Engineer: The target is a phosphorelay protein from Thalassorhabdomicrobium marinisediminis: MSALAISDGLAPIRSRFLDLLDARQTAIHADLEFVFAHPERAGPALERIMADLHKIAGTSGTLGFADLGDRARRAEYAIADLLDAPSGPATPVYMLIIDVLEAALDILDPAT

The starting binder is a nanobody, numbered sequentially rather than by an antibody scheme: DVQLVESGGGLVQPGGSLRLSCAASGRTSRYYSMGWFRQAPGKAREFVVAINSIGSTLDAVSLEGRFTISRDNAKNTVYLQINSLRPEDTAVYYCASRRGGIVEFLSDESVFDYWGQGTLVTVSS

A model of the two together, with the target as the first chain:
């Protein structure tokens, strides 16, 4: 056991954030798959995605993942706009969600 | 690097079944999704079916559920079960993989990290 491991007070918080990020990105992928398969029944899935993006956005900046947080916030707001005006184009919104997922995986599965 | 090796192609009769395999070797990652494309003579390559890292699947609606994908994570291998084979299923079948989800398999082919060399399925009429 190293002294650095004992003294790093942020390590448990960072580890919990990464575990939650993994779970949230997995859930967002599943809901996005549902949206693509059932676009006329997509509302509840988009609301779940928006909630997960909100959580990502709210916690990423304080842990040094500001780019992820900014992407999550933009995607969250784009979903809200789509839900308010469903006749608008959906594809740009889906691309923003996918960008968040790729940024999350860059954090969770970094190049060695 | 990851290498994808397809196997199981061959000559089958209409109404028959065939099982293709795609074995992945090299760097492993639990975040990679895998799937199948096919290319018939003179046609563009088209999406068939994909499976994500936790077993969720997405298939091409036009194939009417005749194509089933499964995954053995311990072997880093995906399988494609093709049932009720028709002459129009004749094609080279390609395995592909990318990091991330399976909806991206509906995008253009530039998003895939790795491709196999393909295995030929011929359905004689």
């Amino acid at each position: 056991m190293s002294a650095l491991a004992i003294s790093d007070g942020l390590a448990p918080i960072r580890s919990r954030f990464l575990d939650l990020l993994d779970a949230r990105q997995t859930a967002i992928h599943a809901d996005l798959e549902f949206v693509f398969a059932h676009p006329e029944r997509a509302g509840p899935a988009l609301e779940r995605i928006m909630a997960d993006l909100h959580k990502i956005a709210g916690t990423s900046g304080t842990l040094g993942f500001a780019d992820l947080g900014d992407r999550a916030r933009r995607a969250e707001y784009a979903i809200a706009d789509l839900l308010d005006a469903p006749s608008g184009p959906a594809t740009p919104v889906y691309m923003l969600i996918i960008d968040v997922l790729e940024a999350a995986l860059d954090i969770l599965d970094p190049a060695t | 690097d990851v290498q994808l090796v397809e196997s199981g192609g061959g000559l089958v009769q209409p109404g028959g079944s065939l099982r293709l395999s795609c074995a992945a070797s090299g760097r492993t990652s639990r975040y990679y999704s895998m799937g199948w494309f096919r290319q018939a003579p003179g046609k563009a390559r088209e999406f068939v079916v994909a499976i994500n890292s936790i077993g969720s699947t997405l298939d091409a609606v036009s194939l009417e559920g005749r194509f089933t994908i499964s995954r053995d994570n311990a072997k880093n291998t995906v399988y494609l079960q093709i049932n009720s084979l028709r002459p129009e299923d004749t094609a080279v079948y390609y395995c592909a993989s990318r990091r991330g989800g399976i909806v991206e398999f509906l995008s253009d082919e530039s998003v895939f990290d790795y491709w196999g060399q393909g295995t030929l399925v011929t359905v004689s009429s």

Where do they meet?

Analyst: On a mostly helical, acidic face of the target that includes D22, E33, E102, D106 and the loop residue D109, along with H29 and the hydrophobic F36, I98 and L105. Every structure and binding outcome here is computed, not measured.

Engineer: The first step changes the nanobody's R to G at position 30 and I to W at position 54. What is the predicted binding consequence?

Analyst: Decline. In CDR1, R30 forms a salt bridge with target D22, while I54 in CDR2 only grazes target T26. The variant has no reliable pose. Either the lost charge or the added bulk could be responsible.

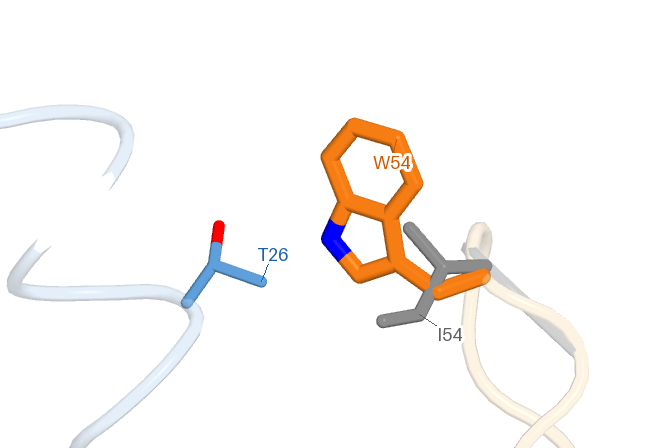
I to W at position 54 near target T26, overlaid on the parent's pose, with the old side chain gray, the new one orange and target residues blue. The close-ups each come from a single predicted structure, whose polar contacts are dashed; the text follows the consensus of the predictions, so the two can differ.

Engineer: Is predicted binding better after Y to R at position 31?

Analyst: No, it's worse. Y31 hydrogen-bonds to target D22 and lies against target D22, L105, L108 and D109. Arginine might seem suited to the aspartates, but no convincing pose emerges. Presumably a flexible, charged chain replaces the ring poorly against the leucines.

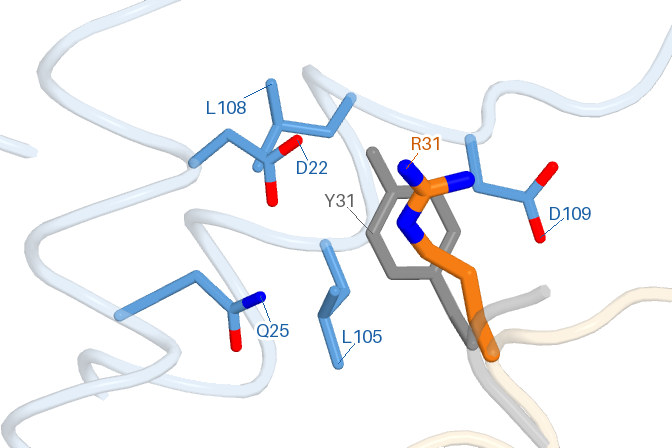
Y to R at position 31, overlaid on the parent's pose, near target D22, L105, L108 and D109.

Engineer: Would I regret ordering Y to H at position 31?

Analyst: Not really; predicted binding is about unchanged. Histidine hydrogen-bonds to target D22 and D109 and still rests on L105, though it loses L108. A ring with a polar edge seems to be what fits here. The parent sequence keeps tyrosine.

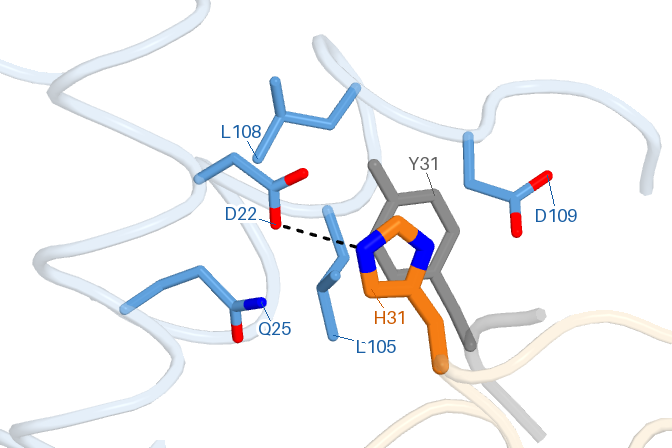
Y to H at position 31, with target D22, L105, L108 and D109.

Engineer: In CDR3, what follows from I to L at position 102 with L to Q at position 106?

Analyst: A predicted decline. The binder's I102 rests against target E33, and its L106 has no lasting target contact. The variant cannot be placed with confidence, so contacts don't reveal which substitution hurts.

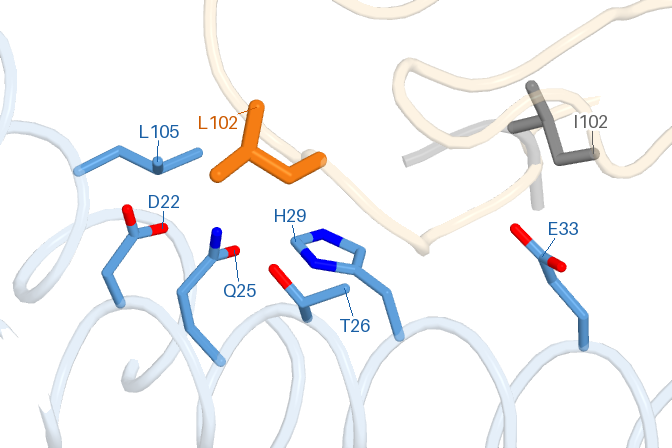
I to L at position 102, overlaid on the parent's pose, with target residues including H29 and E33.

Engineer: Is binding better after R to W at position 99 and G to S at position 101?

Analyst: No, it's predicted to be worse, with no dependable pose. The binder's R99 forms a salt bridge with target D106, lies along L105 and D109, and hydrogen-bonds to the D109 backbone. The binder's G101 backbone bonds to target H29. Tryptophan removes the charge and serine may restrict the loop, but their effects can't be separated.

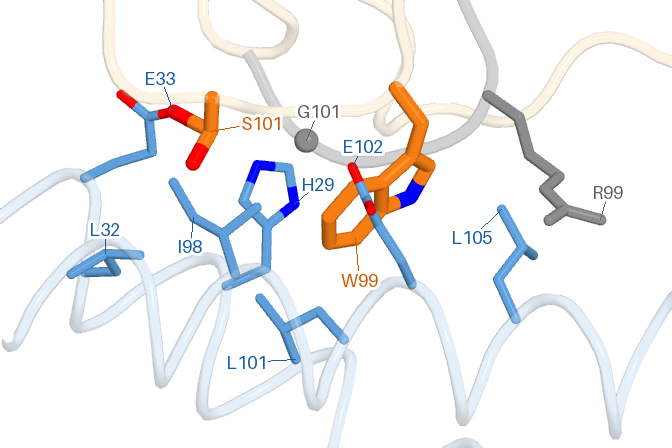
R to W at position 99 and G to S at position 101, with target residues including H29, E102 and L105.

Engineer: Would I regret I to V at position 102?

Analyst: No, predicted binding improves greatly. Isoleucine contacts only target E33, whereas the smaller valine also reaches target F36 and I98. The binder's S56 and V103 backbone gain hydrogen bonds to E33 too. Removing a methyl group probably lets the loop settle closer to the hydrophobic patch. V102 enters the parent sequence.

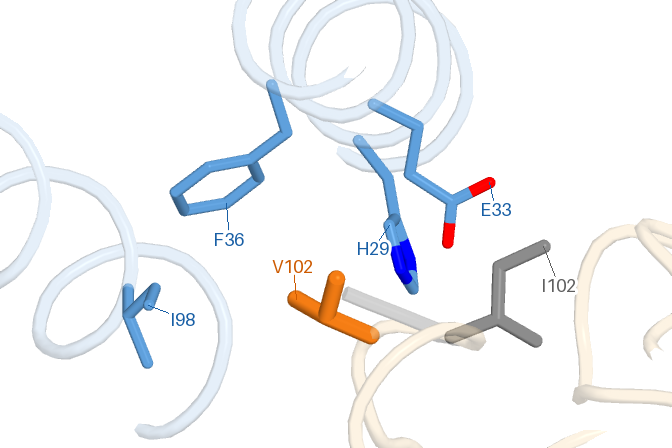
I to V at position 102, with target H29, E33, F36 and I98.

Engineer: How would you sum up R to M at position 27?

Analyst: A large predicted decline. The binder's R27 forms a salt bridge with target D109, hydrogen-bonds to the D109 and P110 backbone, and touches A111. Methionine offers length without charge or hydrogen-bond donors, which may be why no credible pose remains.

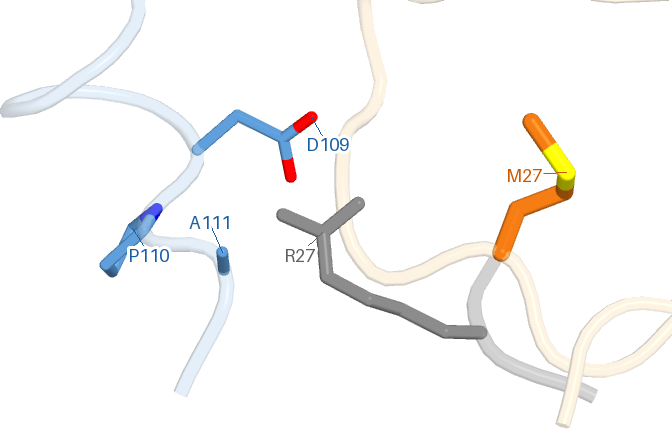
R to M at position 27, overlaid on the parent's pose, near target D109, P110 and A111.

Engineer: Is binding better after R to I at position 99?

Analyst: No, it's predicted to be far worse, and the pose is uncertain. Isoleucine can make neither the salt bridge to target D106 nor arginine's hydrogen bond to the D109 backbone. Hydrophobic contact alone apparently isn't enough here.

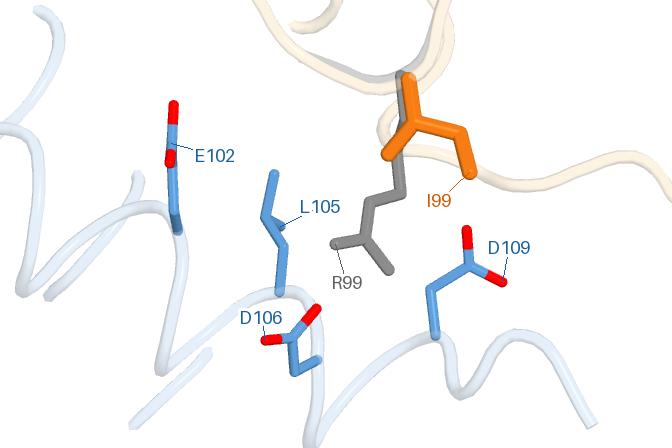
R to I at position 99, overlaid on the parent's pose, near target E102, L105, D106 and D109.

Engineer: Would I regret N to H at position 52 with I to M at position 54?

Analyst: Probably; predicted binding gets worse. The binder's N52 hydrogen-bonds to target E33, but histidine bonds to target H29 instead. Methionine keeps isoleucine's contacts with target T26 and H29 but loses A30. In CDR3, G101 loses its bond to H29, and V102 and the V103 backbone lose contacts with E33. A bulkier CDR2 may be displacing its neighbor.

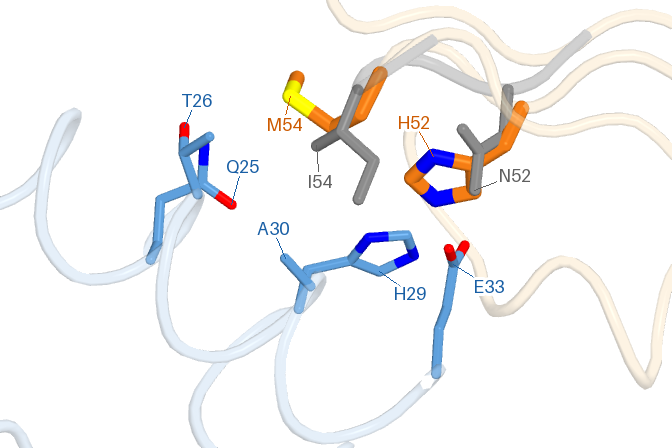
N to H at position 52 and I to M at position 54, with target T26, H29, A30 and E33.

Engineer: What is the consequence of Y to N at position 31 with S to G at position 53?

Analyst: A steep predicted decline, without a trustworthy pose. The binder's S53 only brushes target H29, while Y31 bonds to target D22 and covers L105 and L108. Losing the ring would fit the earlier results, though glycine may contribute.

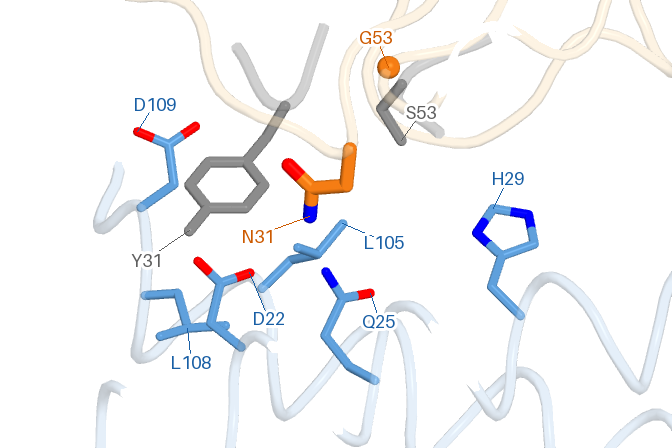
Y to N at position 31 and S to G at position 53, overlaid on the parent's pose, near target D22, H29, L105 and L108.

Engineer: Is predicted binding better after N to S at position 52?

Analyst: Better, yes. Serine gives up the hydrogen bond to target E33 and hardly reaches E33 or H29, and the binder's G101 loses its bond to H29. However, the binder's E104 now meets target F36, and its F105 meets target M95. A small residue here may give CDR3 room. S52 joins the parent sequence.

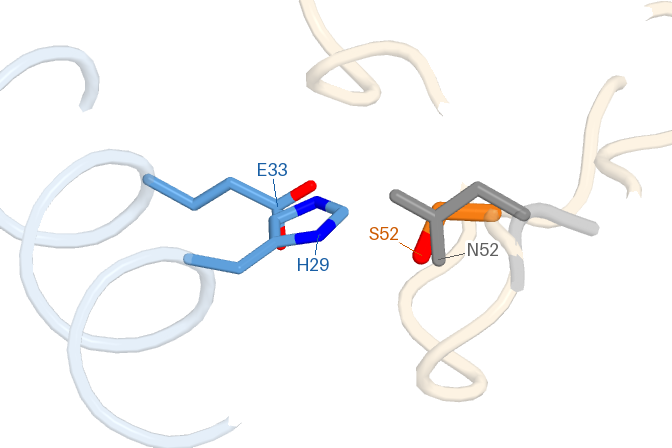
N to S at position 52, with target H29 and E33.

Engineer: Would I regret S to T at position 29 with Y to F at position 32?

Analyst: Not really; predicted binding is about the same. The binder's position 29 loses its hydrogen bond to target D109, and either ring at its position 32 only skims D109. Neither hydroxyl's contact seems essential, and the parent sequence stays.

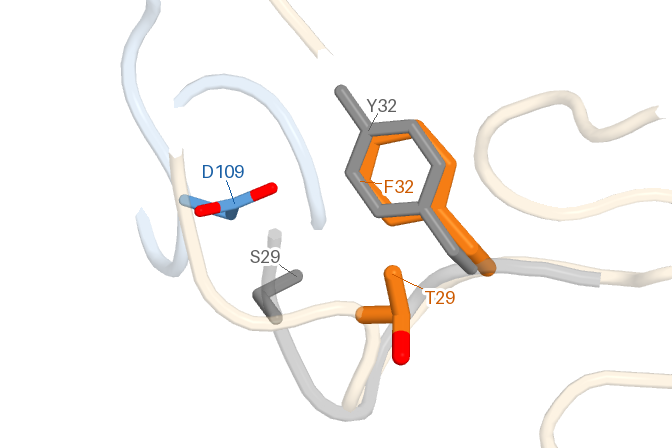
S to T at position 29 and Y to F at position 32, with target D109.

Engineer: What is predicted for S to T at position 56 with E to V at position 104?

Analyst: Improvement. The binder's E104 sits near target E33, a like charge; valine removes that while keeping contact with target F36. Threonine leans on E33 where serine hydrogen-bonded to it. The binder's G101 regains its bond to target H29, and V102 picks up target I98. Relieved repulsion is plausible, but neither substitution is isolated. Both carry forward.

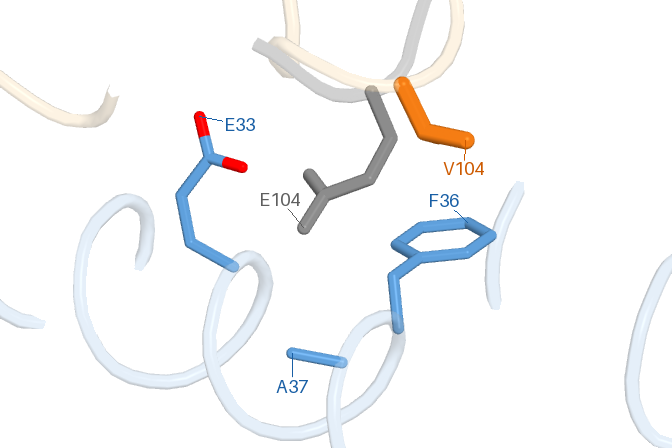
E to V at position 104, with target E33, F36 and A37.

Engineer: Is binding better after S to G at position 29?

Analyst: Not better; it's predicted to be about unchanged. The serine's hydrogen bond to target D109 disappears, while the binder's R27 regains a salt bridge there, perhaps compensating. The parent sequence keeps serine.

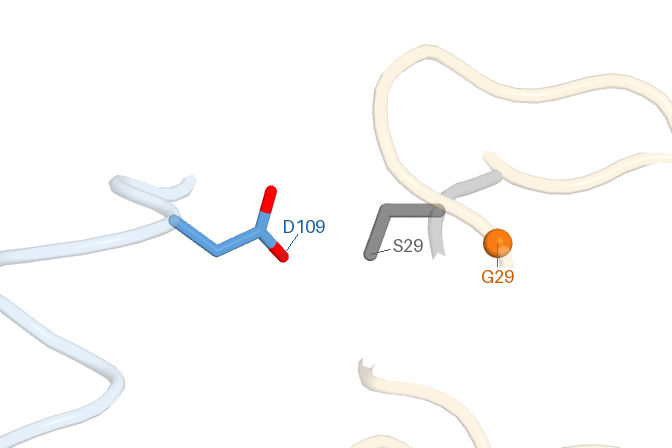
S to G at position 29, with target D109.

Engineer: Would I regret I to V at position 54 with R to K at position 99?

Analyst: Not really; predicted binding is similar. Valine keeps target H29 but loses A30. Lysine preserves the salt bridge to target D106 and the bond to the D109 backbone, which may be what counts. Neither is carried forward.

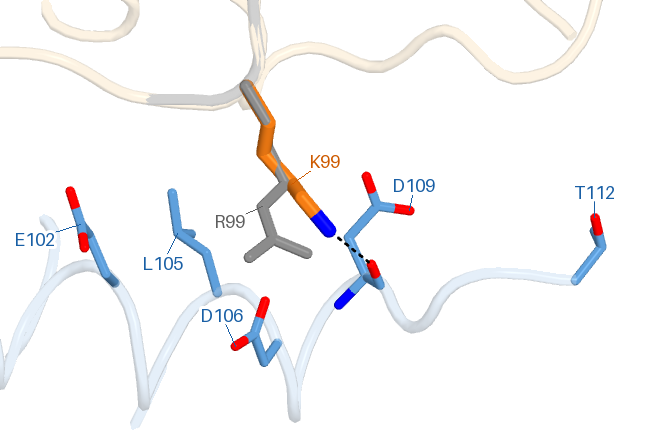
R to K at position 99, with target E102, L105, D106 and D109.

Engineer: How would you describe Y to T at position 32 with V to H at position 102?

Analyst: A large predicted decline. Threonine loses the tyrosine's faint contact with target D109. Histidine keeps valine's contacts with target L32, E33 and F36 and bonds to the E33 backbone, but loses target I98. The binder's G101 also loses its bond to target H29. A larger, polar ring may suit this patch poorly, though threonine could share the blame.

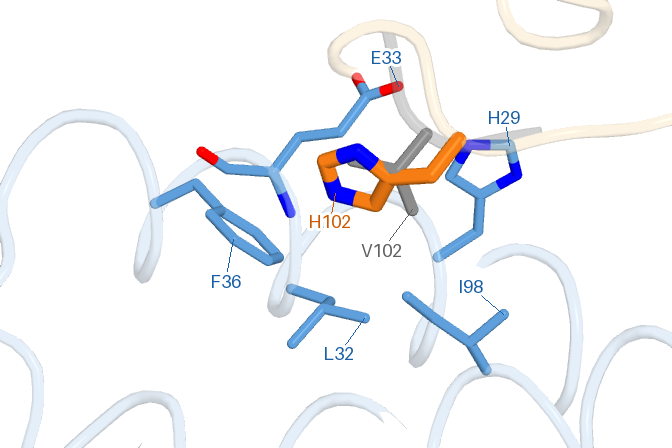
V to H at position 102, with target H29, L32, E33, F36 and I98.

Engineer: Is binding better after R to K at position 99 alone?

Analyst: Not better; about unchanged in the prediction. Lysine drops a bond to the target's L105 backbone but keeps the D106 salt bridge. Set against isoleucine, that suggests a long, positive side chain is what matters. The parent sequence retains arginine.

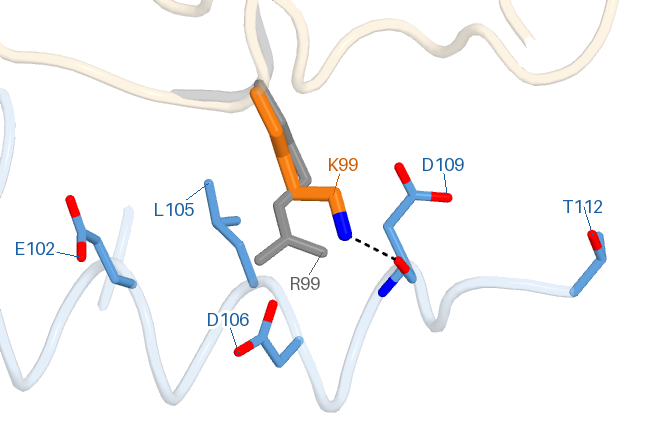
R to K at position 99 alone, with target E102, L105, D106 and D109.

Engineer: Which design comes out best?

Analyst: The one with S52, T56, V102 and V104. It has a confidently modelled interface and is predicted to bind far better than the start: DVQLVESGGGLVQPGGSLRLSCAASGRTSRYYSMGWFRQAPGKAREFVVAISSIGTTLDAVSLEGRFTISRDNAKNTVYLQINSLRPEDTAVYYCASRRGGVVVFLSDESVFDYWGQGTLVTVSS

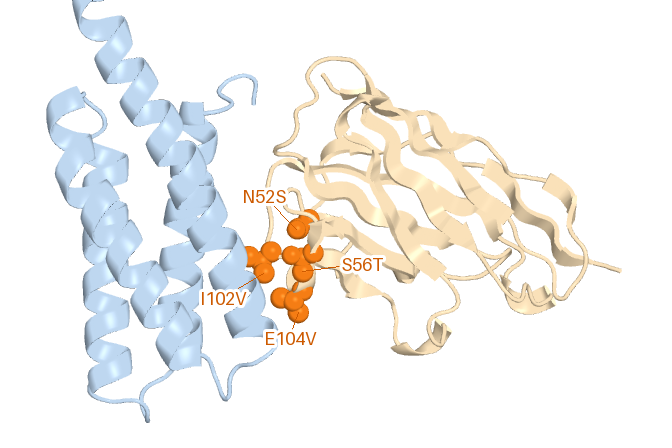
The final complex, with the target pale blue, the binder pale orange and side chains that differ from the start as orange spheres.

Engineer: So what does this target want from a binder?

Analyst: The predictions favor positive charge facing its acidic residues: binder R27 near target D109, and arginine or lysine at binder position 99 for target D106. Binder R30 and R98 also pair with target D22 and E102, though neither is varied alone. Binder position 31 does best with tyrosine or histidine, bonding to target D22 while covering L105.

At the target's L32, F36, M95 and I98 patch, they favor hydrophobic packing, above all a compact valine at binder position 102, accompanied by binder V104 and F105. A small serine suits binder position 52, and position 29 is tolerant.

They argue against hydrophobic replacements at binder positions 27 and 99 and against losing the ring at 31. Less certainly, since the evidence involves paired substitutions, they disfavor bulkier residues at 52 and 102 and an acidic side chain at 104, beside target E33.